# Interface edits in a minibinder against a pH-inducible stress-response protein

Target, a pH-inducible stress-response protein (putative kinase) from Gammaproteobacteria: MAVSAKHDEFNHWWATEGDWVEEPNYRRNGMSGVQCVERNGKKLYVKRMTHHLFHSVRYPFGRPTIVREVAVIKELERAGVIVPKIVFGEAVKIEGEWRGNAVAGD

Starting design, a 65-residue minibinder: SRKEEVEEAFKILEEIDPELFEAVSGYIEPTLVKNGVDLSDKKAVRKLFRKAKRVFERVDKRENQ

Backbone model:
Amino acid sequence: MAVSAKHDEFNHWWATEGDWVEEPNYRRNGMSGVQCVERNGKKLYVKRMTHHLFHSVRYPFGRPTIVREVAVIKELERAGVIVPKIVFGEAVKIEGEWRGNAVAGD
Amino acid sequence: SRKEEVEEAFKILEEIDPELFEAVSGYIEPTLVKNGVDLSDKKAVRKLFRKAKRVFERVDKRENQ
């Protein structure tokens, strides 16, 4: 069966629990929060979001904000700002709900 | 205190751009520290965040093209 491995990896990170760095925030009818976990001796920051969509002229139906966040972080690195390294960044739609998950290394 | 300085930095970023704040929340403190920004130096904090805002606008322009 050819199932996308990224859904398995998404579910792994989504279920991961750590210490809250940014307590859950309930804005825009969704949740957003950041936890810090240790994996393979490295600190990782796991950001989870639900229902967070960004609307624009190009994306009038919305797009998950996690996608824009990952793009911003990568562009900040290119511009010479020292930023956390993106390890994983995906948005999936589960039962009509957009879930975003971004994992960044220290 | 360190907690108060971080909270003030959050407020500064949110004032500059609420959408940018949402995009990078959770990473603000590590970013400031790694870039050598003194949290008590509000001018340096604003300078870093305005640079980040220009990058954010560039990404938005690209994605809105």

The site centred on a target helix presenting nonpolar Ala71, Val72, Ile73 and Leu76 among charged Arg68, Glu69, Glu75 and Arg78. Around it lay a hydrophobic loop (Val81 to Pro84), strand residues Tyr45 and Lys47, and a loop containing Phe54. Binder helix 4 lay against the target helix, while helices 2 and 3 and their connecting loop covered neighbouring surface.

All structures and outcomes described here were computed, and none was measured. The starting design served as the first running best.

## Step 1. Y27R

Binder loop residue Tyr27 rested against target Tyr45, Ile73, Pro84 and Ala104. The Y27R variant was predicted to bind about as well as the running best and was not kept. Arginine retained only the Ile73 packing and brought positive charge near target Lys47. The contacts did not explain why this was tolerated.

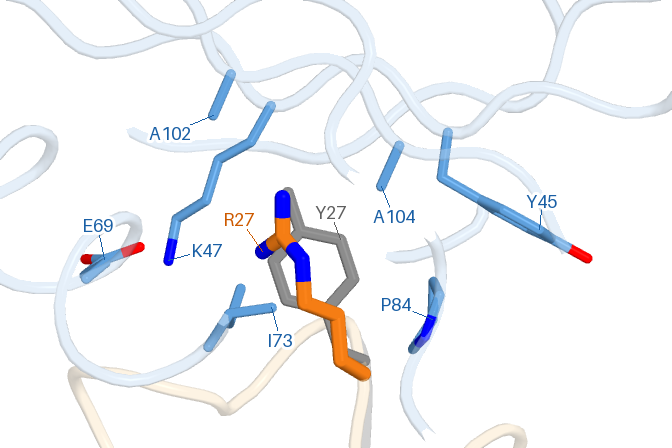
Y27R near target Tyr45, Lys47 and Ile73, with the old side chain gray, the new one orange and target residues blue. Only one of the repeated predictions is pictured each time, with dashes for its possible hydrogen bonds; the text counts only contacts that most of the models share.

## Step 2. E22W and V55K

Binder Glu22 (helix 2) made a backbone hydrogen bond to target Lys47, and Val55 (helix 4) contacted target Glu75 and Leu76. The pair was classed as reducing predicted affinity and was dropped. No reliable binding arrangement emerged. A charge beside Leu76 may have been costly, but neither edit was tested alone.

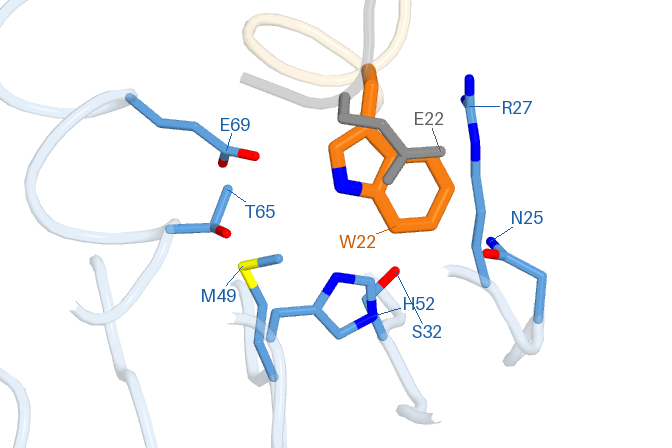
E22W near target Met49, His52 and Glu69.

## Step 3. N35H and A52L

Binder Asn35 (helix 3) lay against target Ile82 and hydrogen-bonded to its backbone, while Ala52 (helix 4) grazed target Leu76. With both edits applied, modelled binding was reduced, and the running best stood. The binder could not be placed with confidence. Loss of the hydrogen bond or crowding by leucine were possible causes.

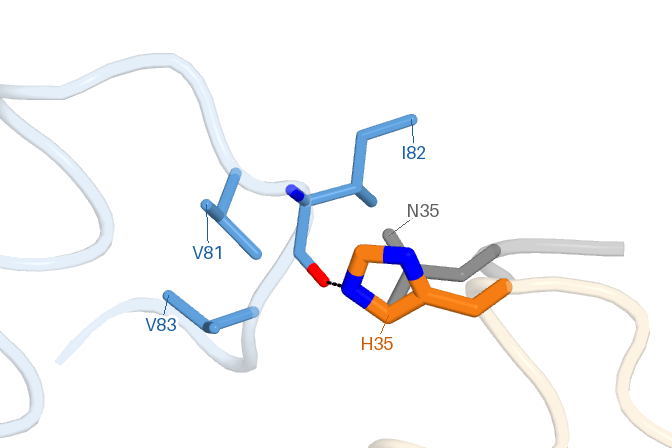
N35H beside target Val81, Ile82 and Val83.

## Step 4. K34G and D60E

Binder Lys34 (helix 3) contacted target Ile82 and formed a salt bridge with Asp106, while binder Asp60 (helix 4) paired with target Arg68. The edits appeared beneficial to predicted binding, and the variant became the running best.

Glu60 kept its salt bridge, Gly34 only brushed Ile82, and binder Phe56 lost contact with Arg68. These contacts did not explain the gain. Glutamate's longer reach or a resettling of helix 3 might have contributed.

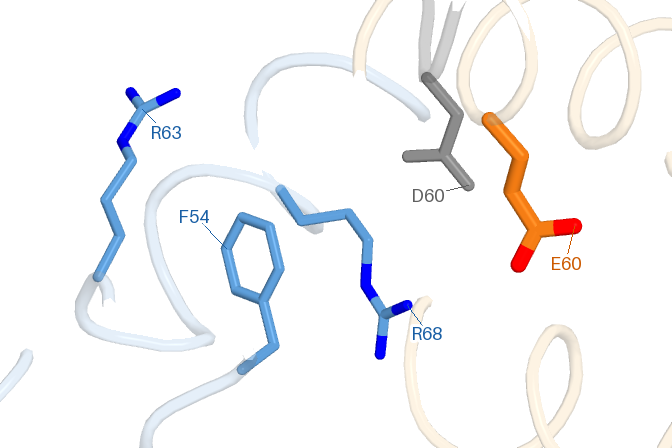
D60E near target Phe54, Arg63 and Arg68.

## Step 5. Y27M and N64L

Binder Tyr27 now leaned on target Ile73, and Asn64 (helix 4) lightly touched target Ser56 and Val57. The double variant was predicted to be a weaker binder than the running best and was discarded. Its placement was uncertain, so the loss could not be traced to either edit.

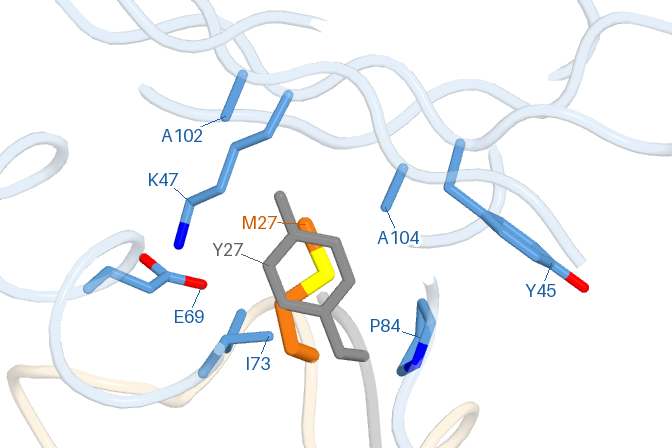
Y27M among target Tyr45, Ile73 and Pro84.

## Step 6. F56Y

Binder Phe56 (helix 4) sat against target Val72. F56Y was computed to be affinity-neutral and was not retained. Tyrosine kept that contact and added packing and a hydrogen bond with target Arg68, while binder Ala23 met target Glu69. The aromatic ring common to both residues probably supplied what mattered.

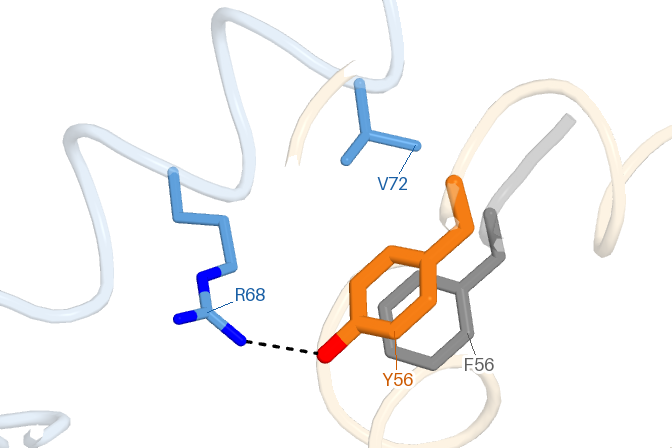
F56Y beside target Arg68 and Val72.

## Step 7. V55S and E60W

Binder Val55 contacted target Glu75 and Leu76, and binder Glu60 paired with target Arg68. With V55S and E60W applied, expected binding fell, and both were dropped. The model gave no dependable contacts. As in step 2, a polar residue at position 55 may have weakened hydrophobic packing, although the bulky tryptophan could also have been responsible.

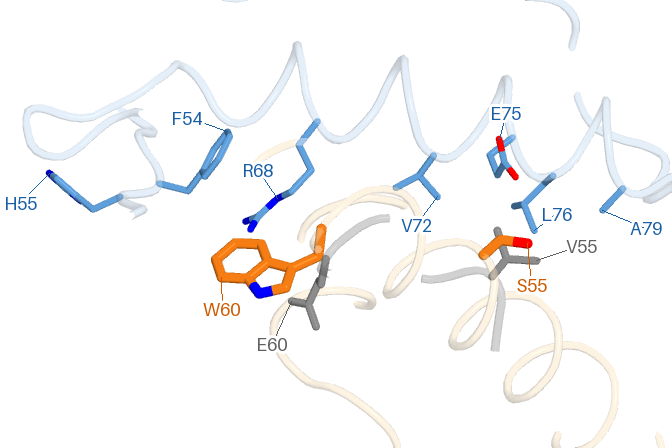
V55S and E60W near target Arg68, Glu75 and Leu76.

## Step 8. E14D and L48V

Binder Glu14 (helix 1) had no persistent target contact, whereas Leu48 (helix 4) touched target Val81. The edits appeared inconsequential for predicted binding and were not kept. Neither new residue engaged the target steadily, suggesting that the contact lost with the shorter valine contributed little.

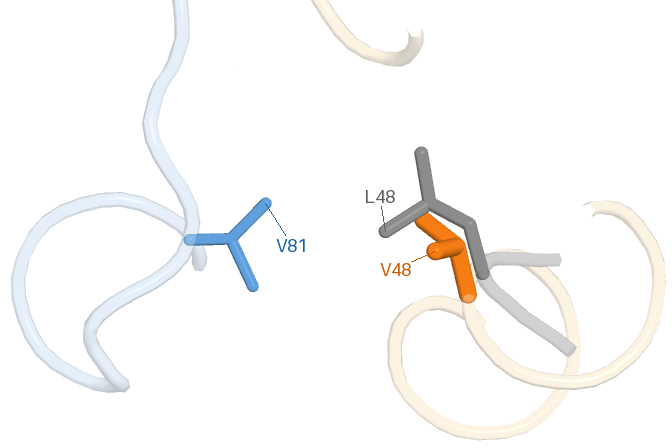
L48V near target Val81.

## Step 9. L48F

Binder Leu48, against target Val81, was enlarged to phenylalanine. The variant was modelled as neither stronger nor weaker, leaving the running best unchanged. Phe48 still met Val81. Binder Phe56, Arg62 and Asn64 gained contacts with target Arg68, Arg58 and Val57, respectively, but binder Lys51 lost its hold on target Ala79, so the changes may have cancelled.

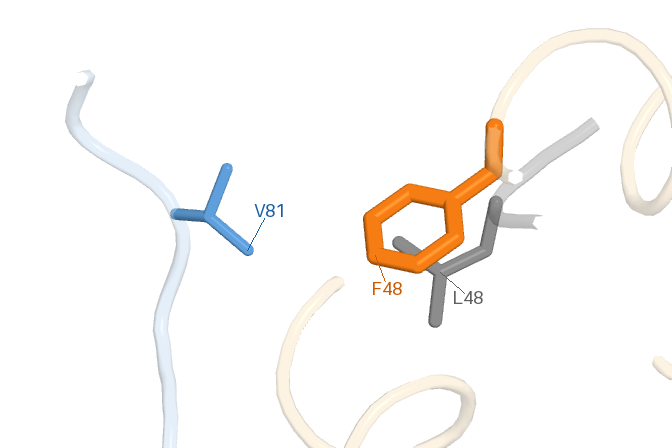
L48F near target Val81.

## Step 10. E19Q

Binder Glu19 (helix 2) formed a salt bridge with target Arg68. E19Q was classed as neutral for predicted affinity and was not adopted. The uncharged glutamine had no lasting contact, while binder Arg62 gained a backbone hydrogen bond to target Arg58. The salt bridge was apparently dispensable or compensated.

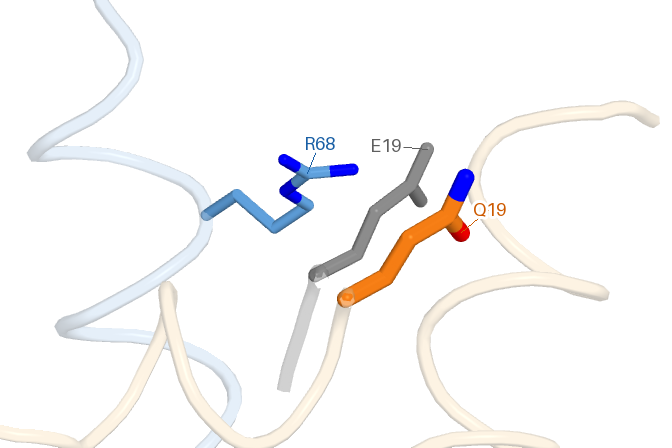
E19Q near target Arg68.

## Step 11. S25L and E63I

Binder loop residue Ser25 skimmed target Glu22 and Lys47. Binder Glu63 (helix 4) lay on target Phe54 and paired with target Arg63. With both replaced, predicted binding was greatly reduced, and the variant was rejected. No well-defined complex formed in the model. Leucine may have crowded the loop, and isoleucine could not form the salt bridge.

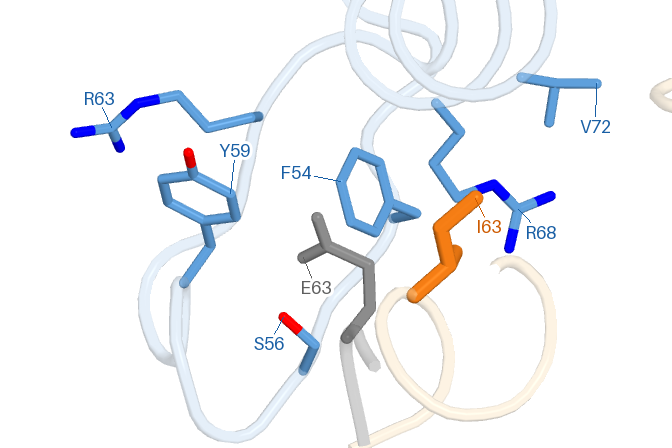
E63I near target Phe54, Arg63 and Arg68.

## Step 12. F10K and K51M

Binder Phe10 (helix 1) lacked a steady contact. Binder Lys51 (helix 4) touched target Ala79 and Val81 and hydrogen-bonded to the Ala79 backbone. The pair made little difference to computed binding and was set aside. Lys10 grazed target Val21, and Met51 kept only the Val81 contact, suggesting that the hydrogen bond was not essential.

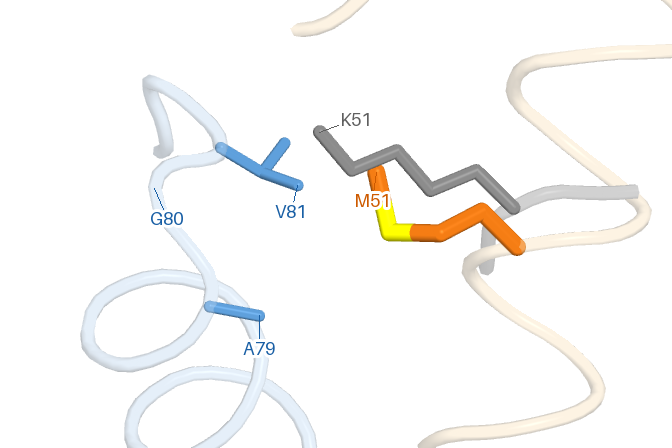
K51M beside target Ala79, Gly80 and Val81.

## Step 13. F10W

Binder Phe10, still without a steady partner, was changed to tryptophan. The variant was predicted to bind much like the running best and was not carried forward. Trp10 only just reached target Val21, probably burying too little surface to matter.

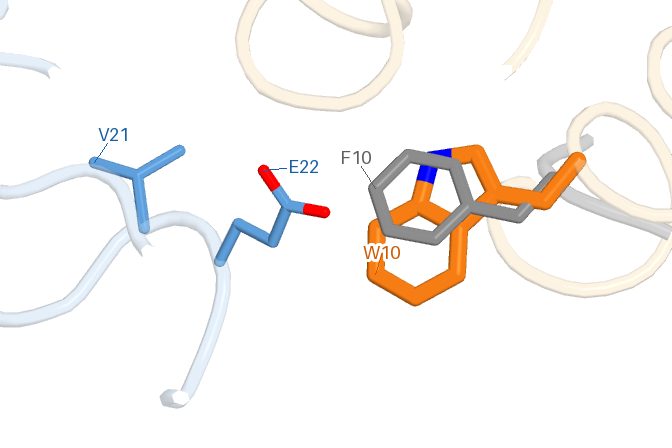
F10W near target Val21 and Glu22.

## Step 14. S25M and V59I

Binder Ser25 lightly touched target Glu22 and Lys47, while Val59 (helix 4) nestled against target Ala71, Val72 and Glu75. The pair was computed to be strongly affinity-reducing and was dropped. Its contacts could not be reliably assigned. This steep loss, like that of step 11, involved a larger hydrophobic residue at position 25, hinting that the loop favored serine. Isoleucine might also have overfilled the space at position 59.

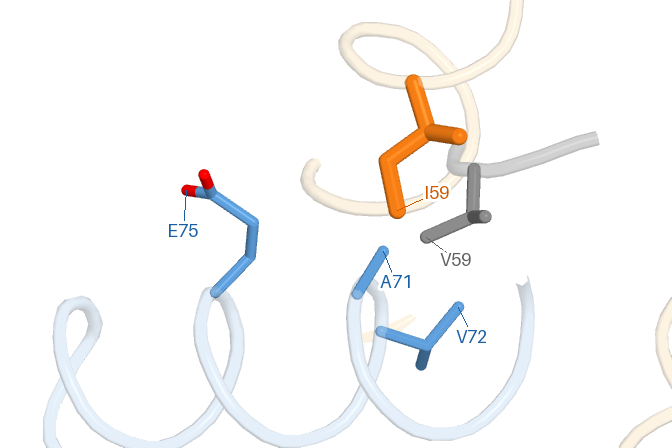
V59I beside target Ala71, Val72 and Glu75.

## Step 15. E60K

Binder Glu60, in a salt bridge with target Arg68, had its charge reversed. With E60K applied, predicted binding was greatly enhanced, and the variant became the running best.

Lys60 lay against Arg68 despite their like charges. Binder Phe56 regained Arg68, and binder Ala23 regained target Glu69. Binder Glu63 exchanged its salt bridge with target Arg63 for a backbone-to-backbone hydrogen bond with target Arg58. Lysine's long aliphatic stem may have packed along the arginine and allowed the wider interface to seat better.

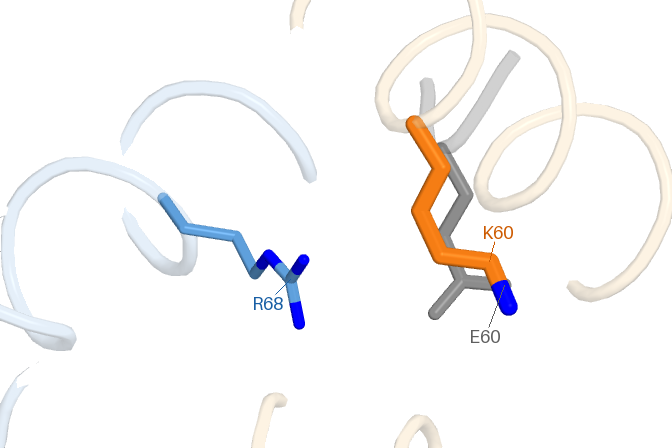
E60K beside target Arg68.

## Step 16. A23Y and G34Y

Binder Ala23 (helix 2) contacted target Glu69, and Gly34 brushed target Ile82. The two tyrosines appeared detrimental to predicted binding and were not kept.

Tyr23 reached target Thr65, Arg68 and Glu69, while Tyr34 covered target Ile82 to Pro84 and hydrogen-bonded to Asp106. However, binder Phe56 and Arg62 lost their packing against target Arg68 and Glu75, respectively. The added bulk may have gained local contacts at the expense of helix 4.

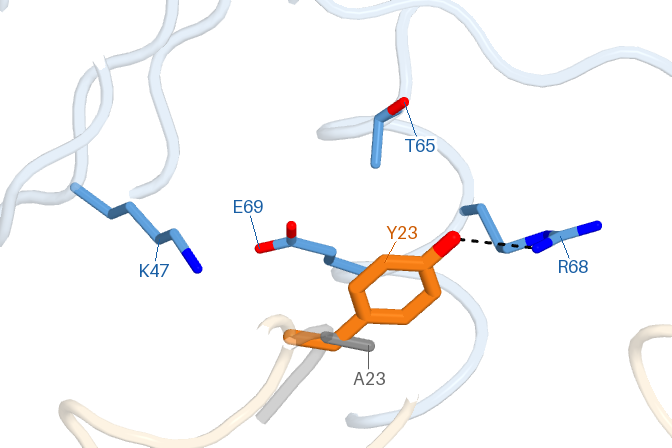
A23Y near target Thr65, Arg68 and Glu69.

## Step 17. F10K and T31I

Binder Phe10 had no stable contact, and Thr31 (helix 3) only skirted target Val81 to Pro84. The double variant was predicted to be the stronger binder and became the running best.

Lys10 formed a salt bridge with target Glu22, Ile31 settled on target Val83, and binder Pro30 gained contacts with target Tyr45 and Pro84. Isoleucine plausibly suited the hydrophobic loop better than threonine did. F10K had brought no gain in step 12, but its partner edit and background differed there, so neither edit could take sole credit.

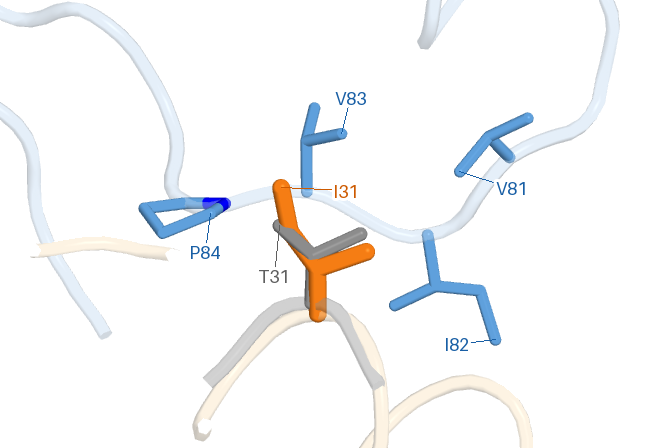
T31I beside target Val81, Ile82, Val83 and Pro84.

## Overall best design

The step 17 variant ranked best, with predicted binding far better than that of the start. Its net edits were F10K, T31I, K34G and D60K.

Final sequence: SRKEEVEEAKKILEEIDPELFEAVSGYIEPILVGNGVDLSDKKAVRKLFRKAKRVFERVKKRENQ

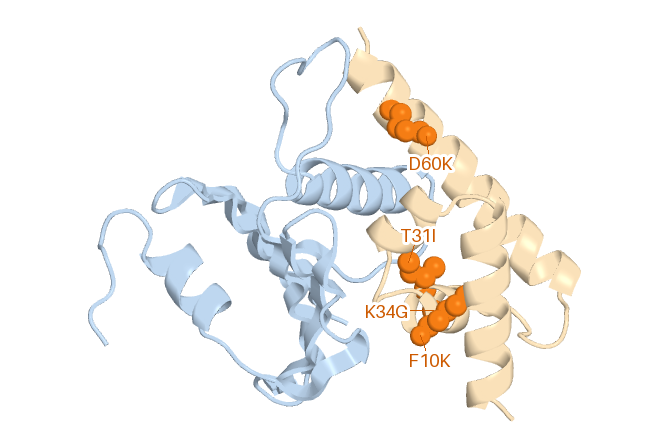
The final complex, with the target pale blue, the binder pale orange and side chains that differ from the start as orange spheres.

## What the target wants from a binder

The predictions favored a nonpolar face on binder helix 4, with valines at 55 and 59 and an aromatic ring at 56, against target Ala71, Val72, Glu75 and Leu76. Lysine at binder position 60, alongside target Arg68, gave the only gain attributable to a single edit, outperforming an oppositely charged glutamate.

At the target's hydrophobic loop, the favored design used Pro30 and Ile31 for packing, Asn35 for a hydrogen bond to the backbone, and glycine at 34. Binder Lys10 added a salt bridge with target Glu22. Binder positions 14, 19, 48 and 51 tolerated the substitutions tried, and position 27 accepted arginine.

The predictions disfavored variants with larger hydrophobic residues at binder position 25, polar residues at 55, or tyrosines at both 23 and 34, although each warning rested on paired edits. Extra contacts did not reliably improve predicted binding, and were best judged by their effect on the whole interface.